# An antibody Fv against a Tistrella ArsR family regulator

The starting design was an antibody Fv set against a short loop of its target, the strands on either side and nearby helices. The target was an ArsR family transcriptional regulator from Tistrella, possibly just one domain of it.

Target: MTERDLTDRMDPAAGRRLAILRILIDQDGAANESVIGTNLWALQYRGLASAPDTVRADLDHLRDAGLVRTDWYRGMVMGAEITPRGRLYLRRQVPAVPGVAYPLIGD

Starting design: VH: QVQLQQSGAELVRPGTSVKISCKASGYRFANGLNGWVKQRPGHGLEWIGDIDPHSGNTNYNEKFKGKATLTADTSSSTAYMQLSSLTSEDSAVYFCATWGVRLDYWGQGTTLTVSS VL: DIQMTQSSSSFSVSLGDRTTITCKASEDISSKVAWFQQKPGNAPRLLISGATRLQTGVPSRFSGSGSGKDYTLSITSLQTEDVATYYCQQTYSPSGTFGGGTKLEIK

Computed backbone of the complex, before any changes:
């Protein structure tokens, strides 16, 4: 059973939000919501789990936790950039936050 | 190095159509919104619309609906704007741009002259 | 459509002086304002987004302020390379309206 499988069974939003941080790393630190949605879909977050409203709510959560910065382009498209704290979170070098899965040791 | 390279100047007759291209390089094409701006001498800047190349979603300034059609081809990293039913009011320099997180780059401009 | 009014079409300014350019929106746009610099023969250059956020590579003598309907671009020590036309743009609605532009000239 994979880390994703465990996280999805207990709190799928928390696993998805951790996945967003990893997606941002893969995108050289930043991406617009459509890119994030497609990557979540490829990671098997299907249907509403990768829809724009879900991505936007996840980005708001991550921003409020200090793990990303967000901005809106023309009020129509949301984008995000991972913060230094967000990078440390992926390395388990800052405390776990509510609603965001904590990376497993060896991740 | 991010670049947006636009197609060359056009001299066309009224009532025809033209398609201006904007080829992107140096960044992930799907990460940026591709927007288009009109500039006539003495009239400043007018935003025409944009397209998200990843989703294909477009947003138009209402003034340009029916005049401009925006498309994008991710396989060639190229955005396009077609202008239809051309009149002398369409004579302008047209800029493409990409923007979004860490993106603010503009093409060199394409001069369109509509002349009878 | 939201109208963006730049009340002055041009200013003559001495080198080293502080200058301000104003932009008024026809309705509250919640700081969704961008400022651009354009020199003849060139494309516009984004200076400031979100009313106050200075873009990478833009000199710190540029700053933005304002809220609601009223926004200001400031240059604290005018340099020769700052001679240009400056545009505000509302990024609040899909119409994306620009102001009419303000040209800075040297006395």
């Amino acid at each position: 059973m994979t880390e994703r499988d465990l996280t999805d069974r207990m709190d799928p939003a928390a696993g998805r939000r951790l996945a967003i941080l990893r997606i941002l790393i893969d995108q050289d630190g930043a991406a617009n919501e459509s890119v994030i949605g497609t990557n979540l879909w490829a990671l098997q977050y299907r249907g509403l789990a990768s829809a724009p409203d879900t991505v936007r709510a996840d980005l708001d959560h991550l921003r409020d936790a200090g793990l990303v910065r967000t901005d809106w382009y023309r009020g129509m498209v949301m984008g995000a950039e991972i913060t230094p704290r967000g990078r440390l979170y992926l390395r388990r070098q800052v405390p776990a936050v509510p609603g965001v899965a904590y990376p497993l040791i060896g991740d | 190095q991010v670049q947006l390279q636009q197609s060359g100047a056009e001299l066309v007759r009224p009532g025809t159509s033209v398609k201006i291209s904007c080829k992107a390089s140096g960044y992930r094409f799907a990460n940026g919104l591709n927007g288009w701006v009109k500039q006539r001498p003495g009239h400043g800047l007018e935003w025409i619309g944009d397209i998200d190349p990843h989703s294909g979603n477009t947003n138009y300034n209402e003034k340009f609906k029916g005049k401009a059609t925006l498309t994008a081809d991710t396989s060639s990293s190229t955005a396009y704007m077609q202008l239809s039913s051309l009149t002398s009011e369409d004579s302008a320099v047209y800029f493409c741009a990409t923007w979004g997180v860490r993106l603010d780059y503009w093409g060199q401009g394409t001069t369109l002259t509509v002349s009878s | 459509d939201i109208q963006m009014t730049q009340s002055s079409s041009s200013f003559s300014v001495s080198l080293g002086d502080r200058t301000t350019i104003t932009c008024k929106a026809s309705e509250d746009i919640s700081s969704k304002v961008a400022w651009f610099q354009q020199k003849p023969g060139n494309a516009p250059r984004l200076l400031i987004s979100g009313a106050t956020r200075l873009q990478t590579g833009v000199p710190s003598r540029f700053s933005g302020s304002g809220s609601g309907k009223d926004y200001t671009l400031s240059i604290t020590s005018l340099q020769t390379e700052d001679v240009a036309t400056y545009y505000c743009q509302q990024t609040y609605s899909p119409s994306g309206t620009f102001g009419g532009g303000t040209k800075l000239e040297i006395k």

Residues are numbered sequentially along each chain, and binder residues are marked heavy or light. The first two heavy-chain loops, CDR-H1 and CDR-H2, met the target between Asp26 and Thr38, while CDR-H3 lay against its strands. Heavy Trp47, Asp50 and Trp99 surrounded target Arg74, and the light chain reached target Asp71, Gly75 and Met76.

All structures and binding changes here were predicted by computation, not observed. Each step was compared with the working design, the best one up to that point.

## The light chain beside the target's strands

Step 1 changed light Ser49 to Glu in the framework and light Ser93 to Lys in CDR-L3. The serines had grazed target Asp71 and Arg74, respectively. The pair presumably made the binder superior to the starting design, and both mutations were kept. Light Glu49 sat near the like charge of target Asp71, and light Lys93 still only grazed target Arg74, which hardly explains a gain. New packing of heavy Leu33 on target Tyr73 may have helped.

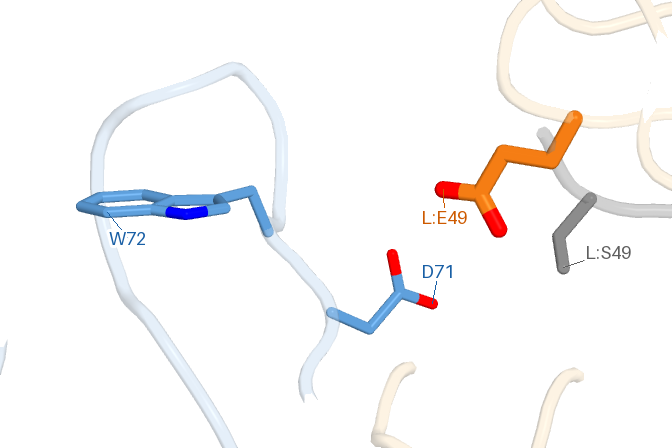
Light Ser49 to Glu beside target Asp71 and Trp72, with the old side chain gray, the new one orange and target residues blue. These views use one predicted model apiece and draw its polar contacts as dashes; the description keeps to bonds found in a majority of the models.

Step 2 changed light Thr91 to Asp, where the threonine had brushed target Arg74 and Gly75. The variant was predicted to perform on par with the working design and was set aside. The aspartate packed on target Tyr73 and Arg74 and hydrogen-bonded to the latter's backbone. Losses elsewhere, including heavy Leu33's contact with target Tyr73, may have offset this.

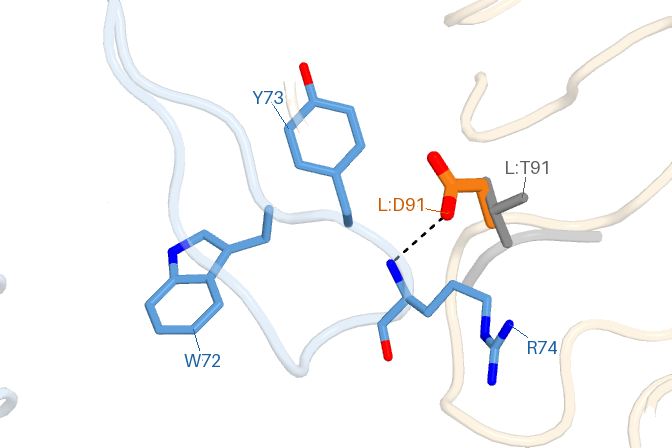
Light Thr91 to Asp near target Trp72, Tyr73 and Arg74, with the old binder laid onto the new pose.

## The heavy-chain loops and their neighbors

Step 3 changed heavy Asn31 to Leu in CDR-H1. The asparagine had hydrogen-bonded to the backbone of target Ala30 and packed on target Ala31. The substitution was predicted to underperform the working design and was dropped. Its pose was too uncertain to read, but leucine's side chain cannot form hydrogen bonds, a plausible cost beside exposed backbone.

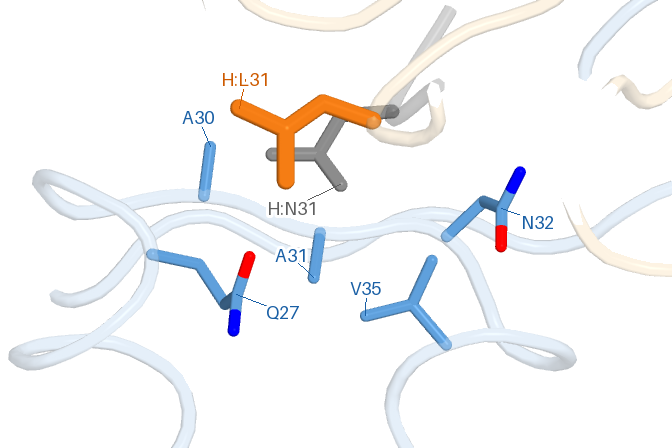
Heavy Asn31 to Leu near target Gln27, Ala30, Ala31, Asn32 and Val35.

Step 4 changed heavy Gly100 to Arg in CDR-H3 and light Lys32 to Arg in CDR-L1. Neither had held a steady target contact in the working design. The predicted advantage went to the variant, and both mutations were carried forward. The arginines only skimmed target Ala30 and Gly75, respectively. The benefit may have been indirect, since heavy Arg28 gained a salt bridge to target Asp28.

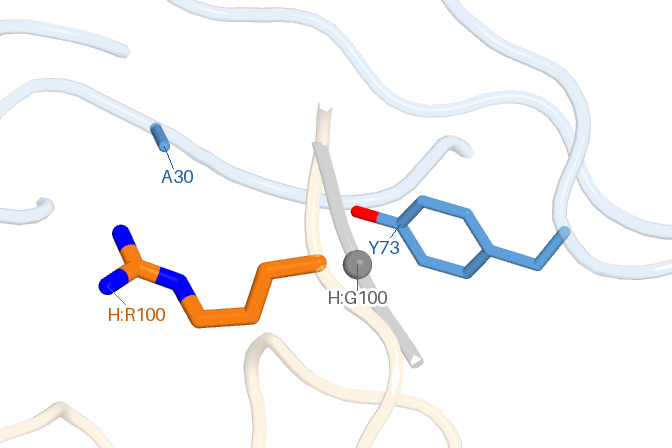
Heavy Gly100 to Arg near target Ala30 and Tyr73.

Step 5 changed heavy Asp52 to Gly, at a CDR-H2 position that had hydrogen-bonded to target Ser34. This presumably left the binder inferior to the working design, and it was discarded. Glycine made no lasting contact, so the missing hydrogen bond was a likely cause.

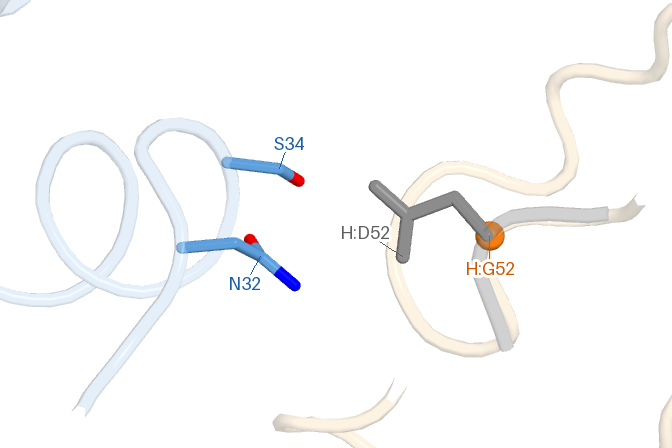
Heavy Asp52 to Gly near target Asn32 and Ser34.

Step 6 changed heavy Leu103 to Arg in CDR-H3, where the leucine had no consistent target contact. The variant was predicted to perform far better and became the working design. The arginine formed a salt bridge with target Glu81, while the backbone of heavy Ala30, Asn31 and Gly32 gained hydrogen bonds to target Asn32. Either the charge pair or the reseating of CDR-H1 could have contributed.

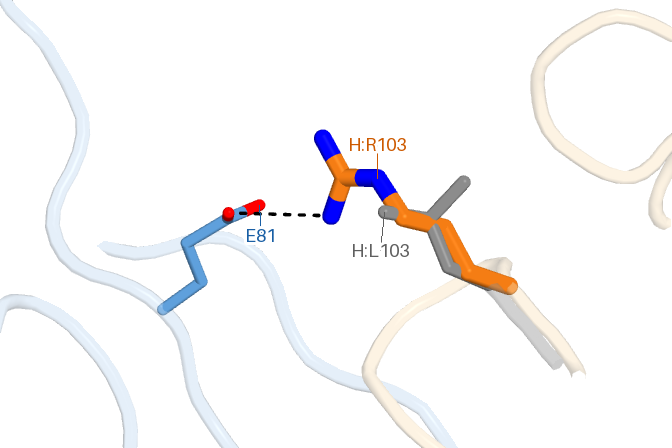
Heavy Leu103 to Arg near target Glu81.

Step 7 changed heavy Leu33 to Pro in CDR-H1. The leucine had packed on target Tyr73, Arg74 and Val77. The substitution was predicted to fall far short of the working design and was rejected. Proline retained only target Tyr73, and heavy Ala30 lost its bond to target Asn32. The short, rigid ring probably underfilled the site and disturbed the loop.

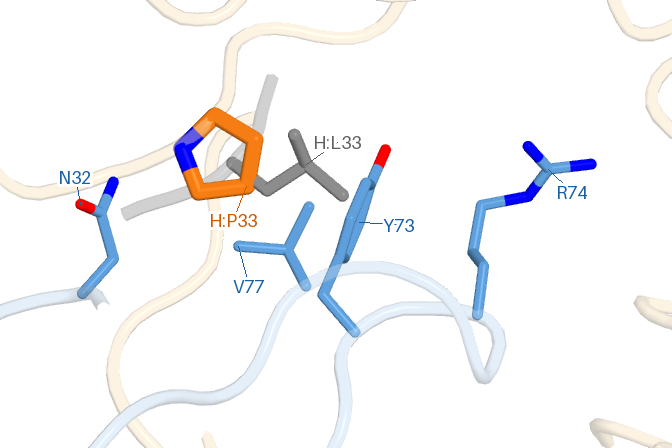
Heavy Leu33 to Pro near target Asn32, Tyr73, Arg74 and Val77.

Step 8 changed heavy Val101 to Lys in CDR-H3. The valine had rested on target Arg69, Asp71, Tyr73, Gly79, Ala80 and Glu81. In predicted binding, the working design held the advantage and stayed. Lysine kept a backbone hydrogen bond to target Tyr73 but packed only on target Ala30 and Glu81. Despite the nearby acids, this surface seemed to suit a compact, nonpolar side chain.

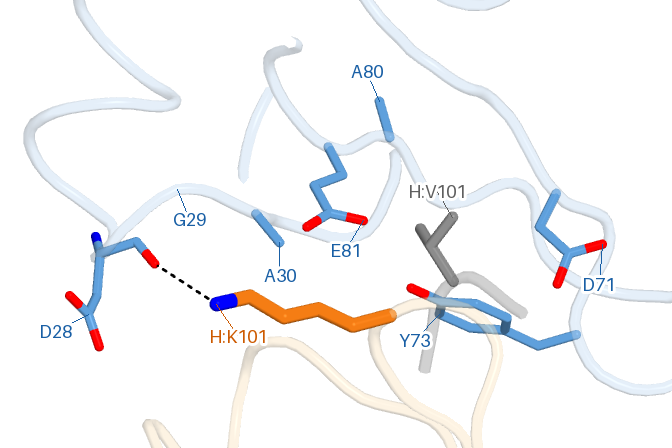
Heavy Val101 to Lys near target Asp28, Gly29, Ala30, Asp71, Tyr73, Ala80 and Glu81.

## Around target Asp28, Asn32 and Tyr73

Step 9 changed heavy Arg28 to Lys and returned light Glu49 to Ser. The arginine had packed on target Gln27 and Asp28, and the glutamate had grazed target Asp71, Trp72, Arg74 and Gly75. The pair presumably left binding level with the working design and was not adopted. Lysine preserved the packing, and serine hydrogen-bonded to target Asp71. Light Glu49 thus looked dispensable, unless the two effects canceled.

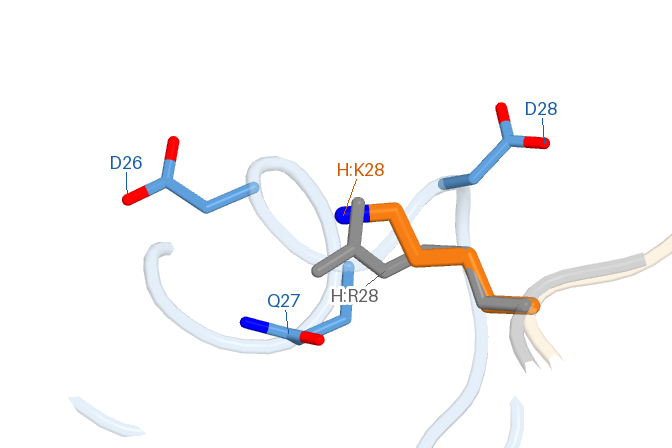
Heavy Arg28 to Lys near target Asp26, Gln27 and Asp28.

Step 10 changed heavy Gly32 to Tyr and heavy Leu33 to Phe. The glycine's backbone had bonded to target Asn32, next to the leucine's seat on target Tyr73, Arg74 and Val77. The variant was predicted to perform far worse than the working design and was dropped. Tyrosine contacted target Ala30 instead, phenylalanine missed target Arg74, and heavy Ala30 and Asp52 lost bonds to target Asn32. The rings may have crowded the loop, though neither was tried alone.

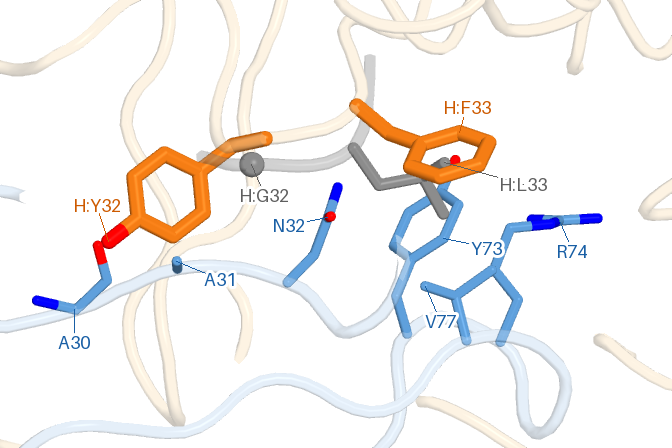
Heavy Gly32 to Tyr and heavy Leu33 to Phe near target Ala30, Ala31, Asn32, Tyr73, Arg74 and Val77.

Step 11 changed heavy Arg100 to Ile and heavy Arg102 to Glu. The first had brushed target Ala30, Asp71 and Tyr73, and the second had bonded through its backbone to target Asp71. The pair was predicted to match the working design, which was retained. Isoleucine made only glancing contact, and glutamate kept the backbone bond. Neither positive charge appeared necessary here.

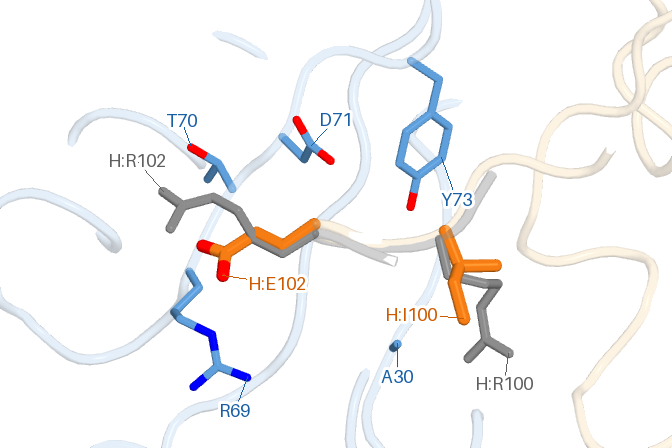
Heavy Arg100 to Ile and heavy Arg102 to Glu near target Ala30, Arg69, Thr70, Asp71 and Tyr73.

Step 12 changed heavy Asp52 to Asn and heavy Trp99 to Tyr. The aspartate had hydrogen-bonded to target Asn32 and Ser34, and the tryptophan had packed on target Tyr73 and Arg74. The predicted advantage lay with the working design, so neither mutation was kept. Both replacements retained those partners, leaving the decline unexplained by contacts. The lost charge or the smaller ring might have mattered.

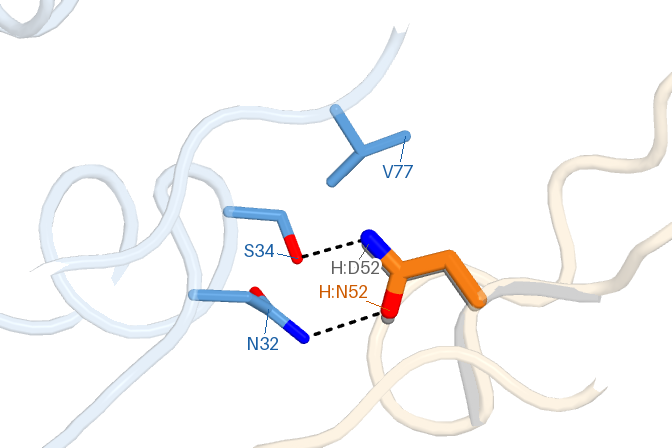
Heavy Asp52 to Asn near target Asn32, Ser34 and Val77.

Step 13 changed heavy Asp52 to Phe and light Thr91 to Asn. The aspartate had bonded to target Asn32 and Ser34, while the threonine now packed on target Arg74. The pair presumably made the binder far inferior to the working design and was discarded. No reliable pose emerged. A bulky, nonpolar ring at a hydrogen-bonding site was a reasonable suspect, but its effect was not isolated.

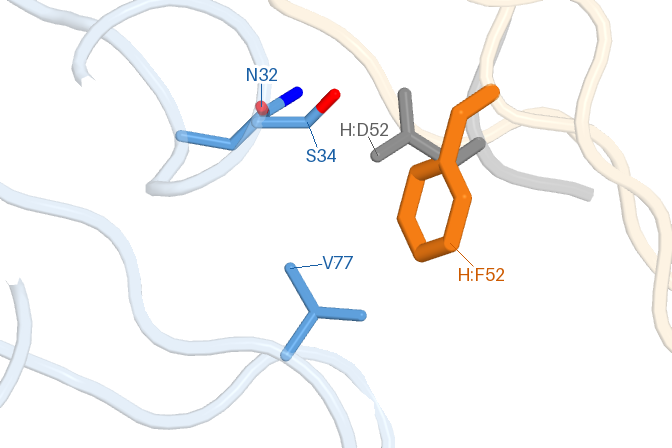
Heavy Asp52 to Phe near target Asn32, Ser34 and Val77.

## Around target Glu81, Arg74 and Gln27

Step 14 changed heavy Arg103 to Asn, at the position salt-bridged to target Glu81. The variant was predicted to perform about as well as the working design and was not taken up. Asparagine had no steady target contact. The large gain in step 6 therefore probably owed less to the salt bridge than to replacing leucine with a polar residue.

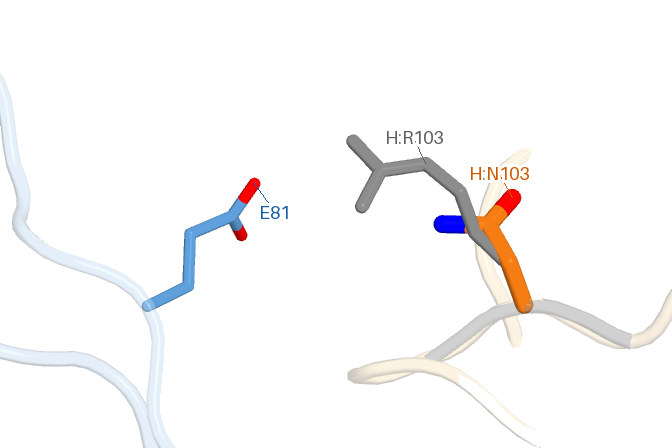
Heavy Arg103 to Asn near target Glu81.

Step 15 changed heavy Leu33 to Arg and heavy Arg102 to Lys. The leucine had packed on target Tyr73, Arg74 and Val77, and the arginine's backbone had bonded to target Asp71. The pair was predicted to underperform the working design by a wide margin and was rejected. Lysine packed on target Asp71, heavy Arg33 missed target Arg74, and several bonds to target Asn32 vanished. Heavy position 33 was the likelier cause, since every variant there lost the target Arg74 contact, whereas heavy position 102 had accepted glutamate in step 11.

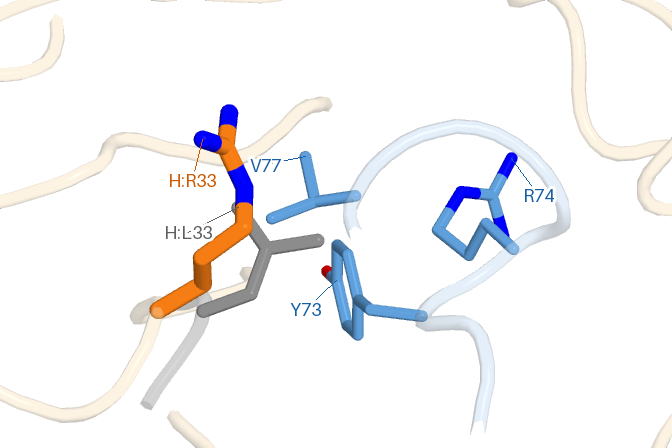
Heavy Leu33 to Arg near target Tyr73, Arg74 and Val77.

Step 16 changed heavy Arg28 to Asn and light Thr91 to Arg. The old residues had packed on target Gln27 and Asp28 and on target Arg74, respectively. Predicted binding favored the working design, which stood. Asparagine hydrogen-bonded to target Gln27, light Arg91 merely grazed target Arg74, and CDR-H1's bonds to target Asn32 shifted. Reduced packing at either site could have been responsible.

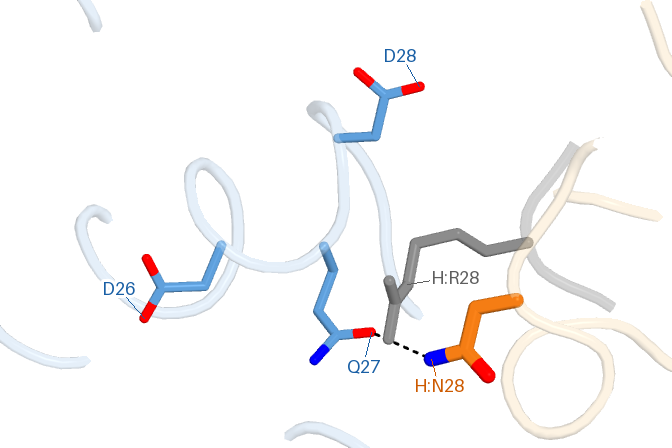
Heavy Arg28 to Asn near target Asp26, Gln27 and Asp28.

## What the target wants

The best design came from step 6, carrying heavy Arg100 and Arg103 and light Arg32, Glu49 and Lys93. It was predicted to bind far better than the start, with a confidently modeled interface.

Final design: VH: QVQLQQSGAELVRPGTSVKISCKASGYRFANGLNGWVKQRPGHGLEWIGDIDPHSGNTNYNEKFKGKATLTADTSSSTAYMQLSSLTSEDSAVYFCATWRVRRDYWGQGTTLTVSS VL: DIQMTQSSSSFSVSLGDRTTITCKASEDISSRVAWFQQKPGNAPRLLIEGATRLQTGVPSRFSGSGSGKDYTLSITSLQTEDVATYYCQQTYKPSGTFGGGTKLEIK

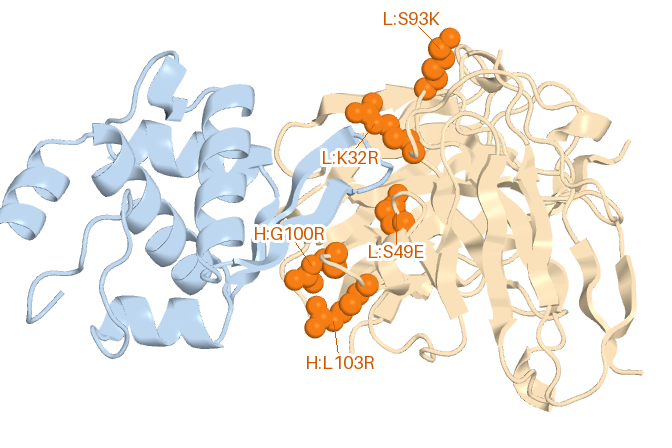
The whole final complex, with the target pale blue, the binder pale orange and side chains that differ from the start as orange spheres.

The predictions favor close nonpolar packing around target Tyr73: leucine at heavy 33, compact valine at heavy 101 and, less certainly, tryptophan at heavy 99. Around target Ala30 to Ser34, they favor hydrogen bonds from heavy Asn31, heavy Asp52 and the CDR-H1 backbone. Salt bridges from heavy Asp50 to target Arg74 and from light Arg53 to target Asp71 appeared in both the starting and best designs, but were not tested.

At heavy 103, polar arginine or asparagine is preferred to leucine, and heavy 28 seems to suit a long, basic side chain. Heavy 100, heavy 102 and light 49 appear tolerant. The predictions argue against replacing heavy Leu33, stripping the polar groups from heavy 31 or 52, putting lysine at heavy 101, or crowding CDR-H1 with aromatic rings.